# Designing a minibinder against a tobacco proteinase inhibitor

A phenylalanine sits in a loop of our target, next to a cysteine and midway along an extended site built from loops and short strands. The target is proteinase inhibitor type-2 from Nicotiana tabacum, possibly only part of the full protein. Our binder has 76 residues, arranged as two helices joined by a loop.

Target sequence: KACTKECGNFAYGICPRSQGTPDDPICTTCCAGYKGCNYYSANGTFICEGSSDPKNPNVCPQFCDPDIAYSKCPRSEGETIINPTGCTTCCTGYKGCYYFGQDGEFVCEGESDEPKSCTTECDPRVATISCPFSGLVKINQECINCCNADKGCELYDNDGSLICTGGEPQSAA

Starting binder: SEEEEKNRKFLEEELRFLQKNLAFWQKRKAENEEQLEKNPGLAEKLRQIVEKAIEENAKKIAKIEKHIKIVEKILS

Every structure and binding outcome here is computed, not measured. Each round alters the best design so far, which we call the incumbent.

## Round 1: F to E at position 17, F to V at 24, I to H at 49, K to Q at 60

On binder helix 1, F17 rests against target R17, F63 and P66, and F24 against target C64 and C87. On helix 2, I49 touches target Y156, and K60 hydrogen-bonds to the backbone of target Q62.

Predicted binding after these changes is far worse than the incumbent's, so we discard them. No reliable bound arrangement emerges. Disturbing three hydrophobic contacts is a plausible cause, but we cannot blame any one change.

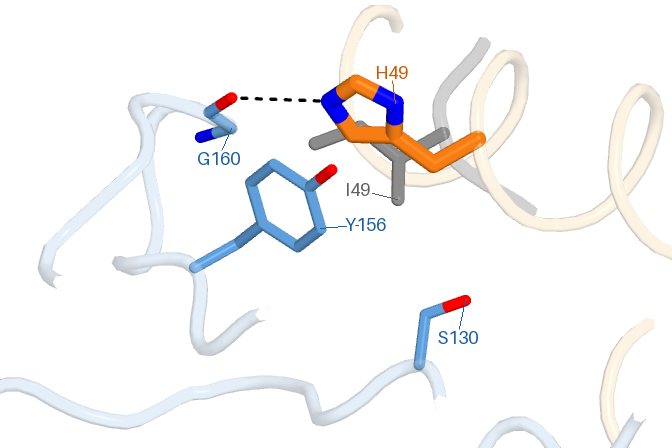
I to H at position 49, with the old side chain gray, the new one orange, and target S130, Y156 and G160 blue. Dashes in these pictures mark polar contacts in a single prediction; the discussion ignores those that don't recur across predictions.

## Round 2: N to T at position 39

N39, in the binder's loop, touches target I139 and hydrogen-bonds to target N140.

If threonine replaces it, the binder is predicted to bind better, and this design becomes the incumbent. T39 keeps the I139 contact without the hydrogen bond. Its methyl group may suit that hydrophobic neighbour, though the contacts alone do not explain the gain.

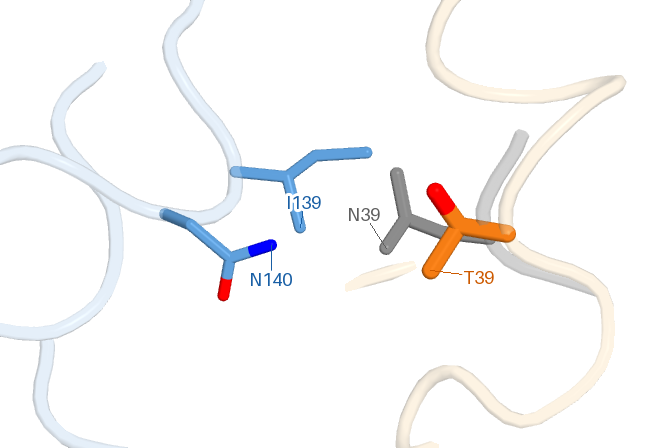
N to T at position 39, beside target I139 and N140.

## Round 3: Q to L at position 35

Binder Q35, late in helix 1, lies against target I139 and hydrogen-bonds to the target backbone at V137 and I139.

The computed outlook for leucine is neutral, and we keep glutamine. L35 makes nonpolar contact with the same two residues, which perhaps offsets the lost hydrogen bonds.

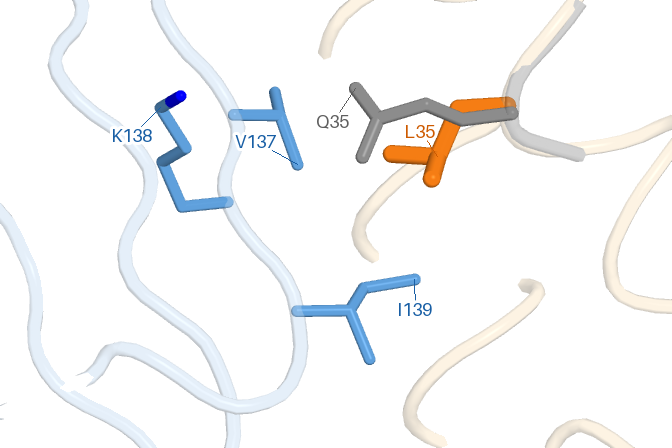
Q to L at position 35, beside target V137, K138 and I139.

## Round 4: K to Y at position 45

Binder K45, early in helix 2, touches target G160.

With tyrosine here, the complex is predicted to form less readily, so lysine stays. Yet Y45 contacts target N158, D159 and G160 and hydrogen-bonds to the backbone of the first two. Elsewhere, binder R16 loses its salt bridge to target D67. A richer local contact may come at the expense of the overall fit.

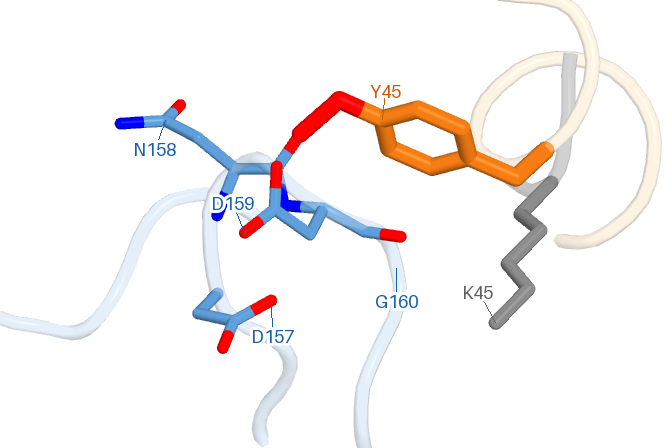
K to Y at position 45, beside target D157 through G160.

## Round 5: K to R at position 20, N to S at 21, F to M at 24, L to I at 46

On helix 1, binder K20 touches target P66 and forms a salt bridge with target D67. Binder N21 grazes target C64 and P66, while F24 meets that same cysteine. On helix 2, L46 nestles among target T128, Y156, N158 and G160.

Modelled binding afterwards is on par with the incumbent's, and nothing is carried forward. Binder R20 preserves the salt bridge but approaches positively charged target R17. Binder S21 reaches target Q19, M24 adds target P66, and I46 retains only target G160. Gains and losses may cancel.

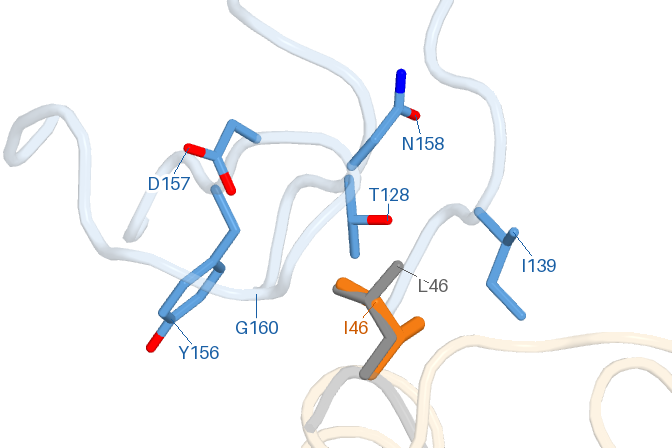
L to I at position 46, among target T128, Y156, N158 and G160.

## Round 6: L to I at position 46

Now binder L46 changes alone, starting from its contacts with target T128, Y156, N158 and G160.

If isoleucine takes its place, the binder is expected to bind about equally well, and the incumbent stands. I46 touches only T128 and G160, suggesting that leucine's other contacts contribute little.

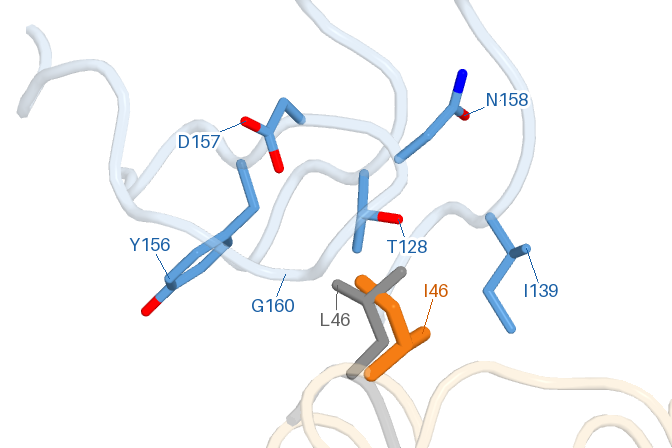
L to I at position 46, near target T128, I139, Y156 and G160.

## Round 7: H to D at position 67

Binder H67, on helix 2, only brushes target I14, S18, T21, P22 and D23.

The predicted outlook for aspartate is slightly positive, and we adopt it. Binder D67 merely skims target S18 and T21, while binder E14 regains a contact with target R17 and a hydrogen bond to target S18. The small benefit may therefore be indirect.

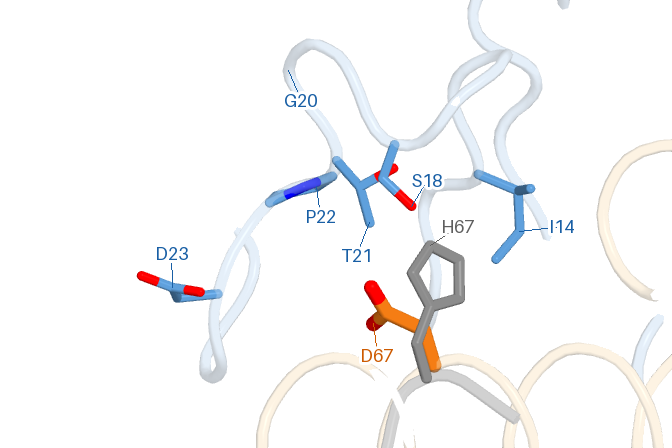
H to D at binder position 67, near target S18, T21 and D23.

## Round 8: E to Q at position 3, F to M at 24, R to N at 28, L to I at 46

Binder E3, at the start of helix 1, touches target F46, and F24 touches target C64. Binder R28 lies along target G135 and L136, hydrogen-bonding to the target backbone at T85 and S134. Binder L46 still meets target T128, Y156, N158 and G160.

Upon these changes, the complex is predicted to form more readily, and all four enter the incumbent. Binder Q3 keeps target F46, M24 spans target C64 and P66, N28 holds target S134 and L136, and I46 meets target T128 and G160. Binder N57 also gains a hydrogen bond to the backbone of target G135. Flexible methionine and shorter asparagine may let the helices settle more comfortably, but the credit belongs to the group.

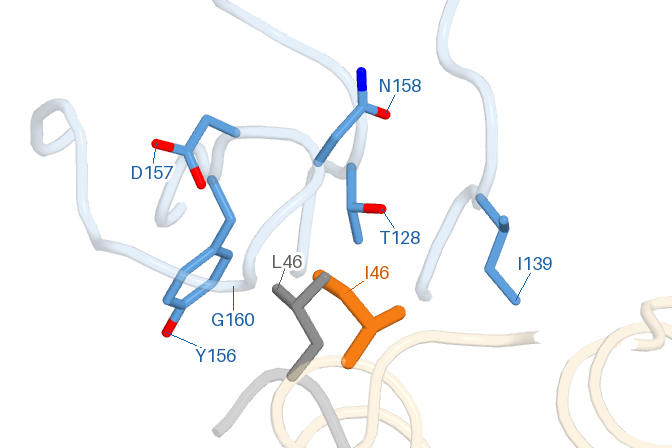
L to I at position 46, with target T128, Y156 and G160.

## Round 9: N to F at position 7, E to S at 14, M to V at 24, K to T at 63

Binder N7 hydrogen-bonds to target Y40 and touches target F46. Binder E14 rests on target I14 and P16 and hydrogen-bonds to target R17 and S18. Binder M24 covers target C64 and P66, and K63, on helix 2, pairs with target D23.

Predicted binding after these changes is worse than the incumbent's, so they are dropped. Binder F7 meets target N38 and Y40, S14 shifts to target G20, and V24 and T63 find no lasting partner. Binder F10 also leaves target I14 and N38, suggesting that helix 1 slips when several anchors go together.

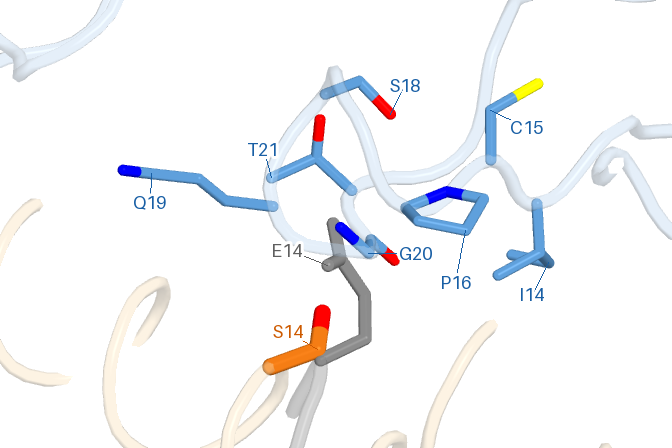
E to S at binder position 14, near target I14, P16, S18 and G20.

## Round 10: I to L at position 49

Binder I49 leans on Y156, in a target strand.

If leucine is substituted, the binder is predicted to bind worse, and isoleucine remains. L49 keeps Y156 and adds target S130, but binder N32 and T39 lose their packing against target V137 and I139, respectively. Since the two side chains are isomers, shape is the likely issue: different branching may unsettle nearby contacts.

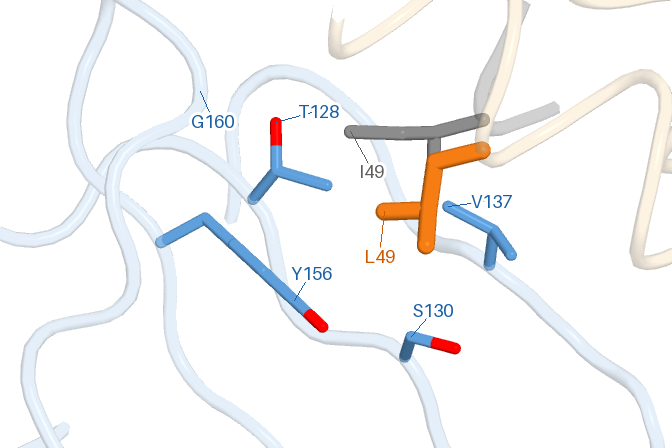
I to L at position 49, beside target S130, V137 and Y156.

## Round 11: E to Q at position 13, W to E at 25, I to F at 49, K to N at 63

On helix 1, binder E13 sits near the like-charged target D67, and W25 lies across target F133, S134 and G135. Binder I49 touches target Y156, and K63 forms a salt bridge with target D23.

The computed outlook is strongly negative, and the incumbent is retained. The binder has no dependable placement, so we cannot read new contacts. Exchanging a broad aromatic surface for a charge could be costly, as could crowding position 49, but neither effect is isolated.

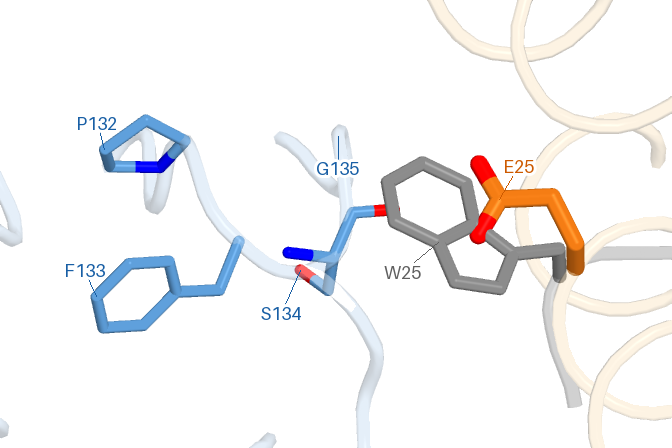
W to E at position 25, beside target P132 through G135.

## Round 12: K to M at position 60

In the incumbent, binder K60 has no consistent target partner.

With methionine, the complex is expected to form about as readily, so we keep lysine. M60 reaches target F63 while binder F17 loses it, so one hydrophobic contact may simply replace another.

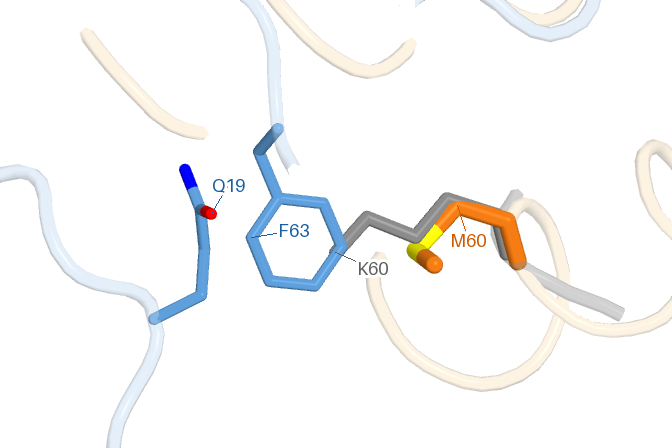
K to M at position 60, near target Q19 and F63.

## Round 13: M to F at position 24, Q to L at 35, T to N at 39, N to D at 57

Binder M24 contacts target C64 and P66, and T39 contacts target I139. Binder Q35 hydrogen-bonds to the target backbone at V137 and I139, as binder N57 does at G135.

Modelled binding after these changes is far worse than the incumbent's, and none is kept. Binder F24 meets target C64, G86 and C87, L35 and N39 both touch target I139, and D57 disengages. Aspartate lacks asparagine's side-chain hydrogen-bond donor, which may matter, but this set also undoes two previously adopted changes.

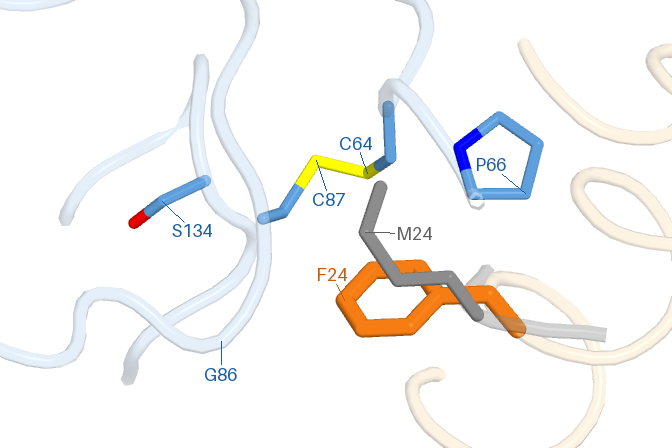
M to F at position 24, among target C64, P66, G86 and C87.

## Round 14: F to Y at position 17, K to R at 20, K to M at 60, D to H at 67

Binder F17 contacts target R17, F63 and P66, while K20 touches target P66 and pairs with target D67. Binder K60 lacks a steady partner, and the binder's own D67 now hydrogen-bonds to target T21.

If these changes are made, the binder is predicted to bind about equally well, so the incumbent holds. Binder Y17 trades target F63 for a hydrogen bond to target Q19, and R20 preserves the salt bridge. Binder M60 touches target G20, while H67 makes only glancing contact. Conserving the aromatic ring and the positive charge at position 20 may explain the tolerance.

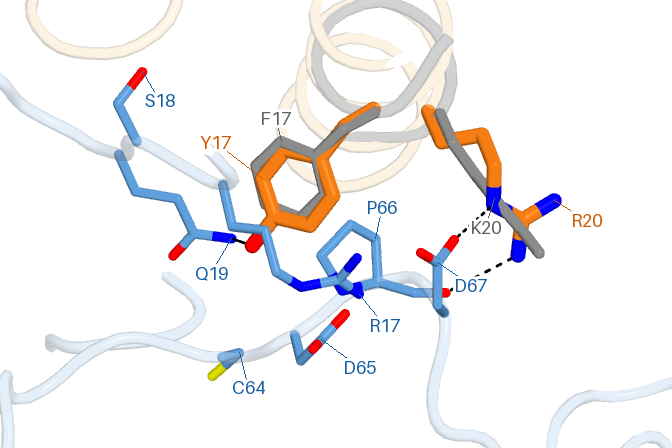
F to Y at position 17 and K to R at 20, near target R17, Q19, P66 and D67.

## The final design and what the target wants

The best design comes from round 8 and carries Q3, M24, N28, T39, I46 and D67. It is predicted to bind far better than the start, with moderate confidence in the modelled interface.

Final binder: SEQEEKNRKFLEEELRFLQKNLAMWQKNKAENEEQLEKTPGLAEKIRQIVEKAIEENAKKIAKIEKDIKIVEKILS

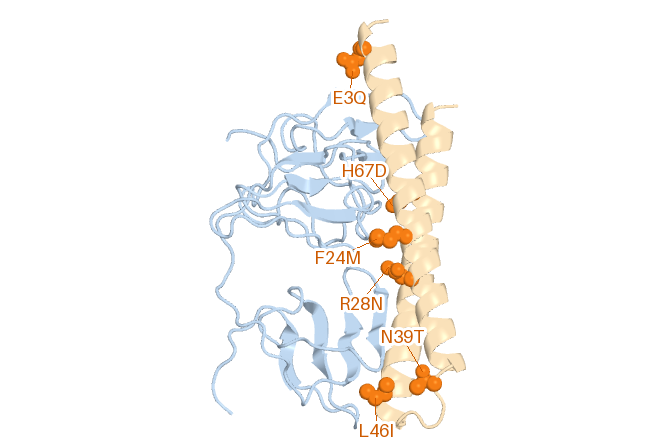
The final complex, with the target pale blue, the binder pale orange, and side chains that differ from the start as orange spheres.

The predictions favor hydrophobic contacts spread along the site. Binder F10 and L11, never varied, cover target I14. An aromatic ring at binder position 17 and methionine at 24 meet the loop around target P66, and binder W25 covers target F133 through G135, although these were tested only in groups. Single changes support threonine at binder position 39, isoleucine at 49, lysine over tyrosine at 45 and, slightly, aspartate at 67. Positions 35 and 46 accept leucine, and 60 accepts methionine.

The favored design also has polar anchors: binder E14, N28, N32 and N57 hydrogen-bond to the target backbone, and positive charges at binder positions 20 and 63 pair with target D67 and D23, respectively. The predictions argue against removing several anchors together, against combinations that put glutamate at 17 or 25 or valine at 24, and against reshaping the isoleucine that faces target Y156.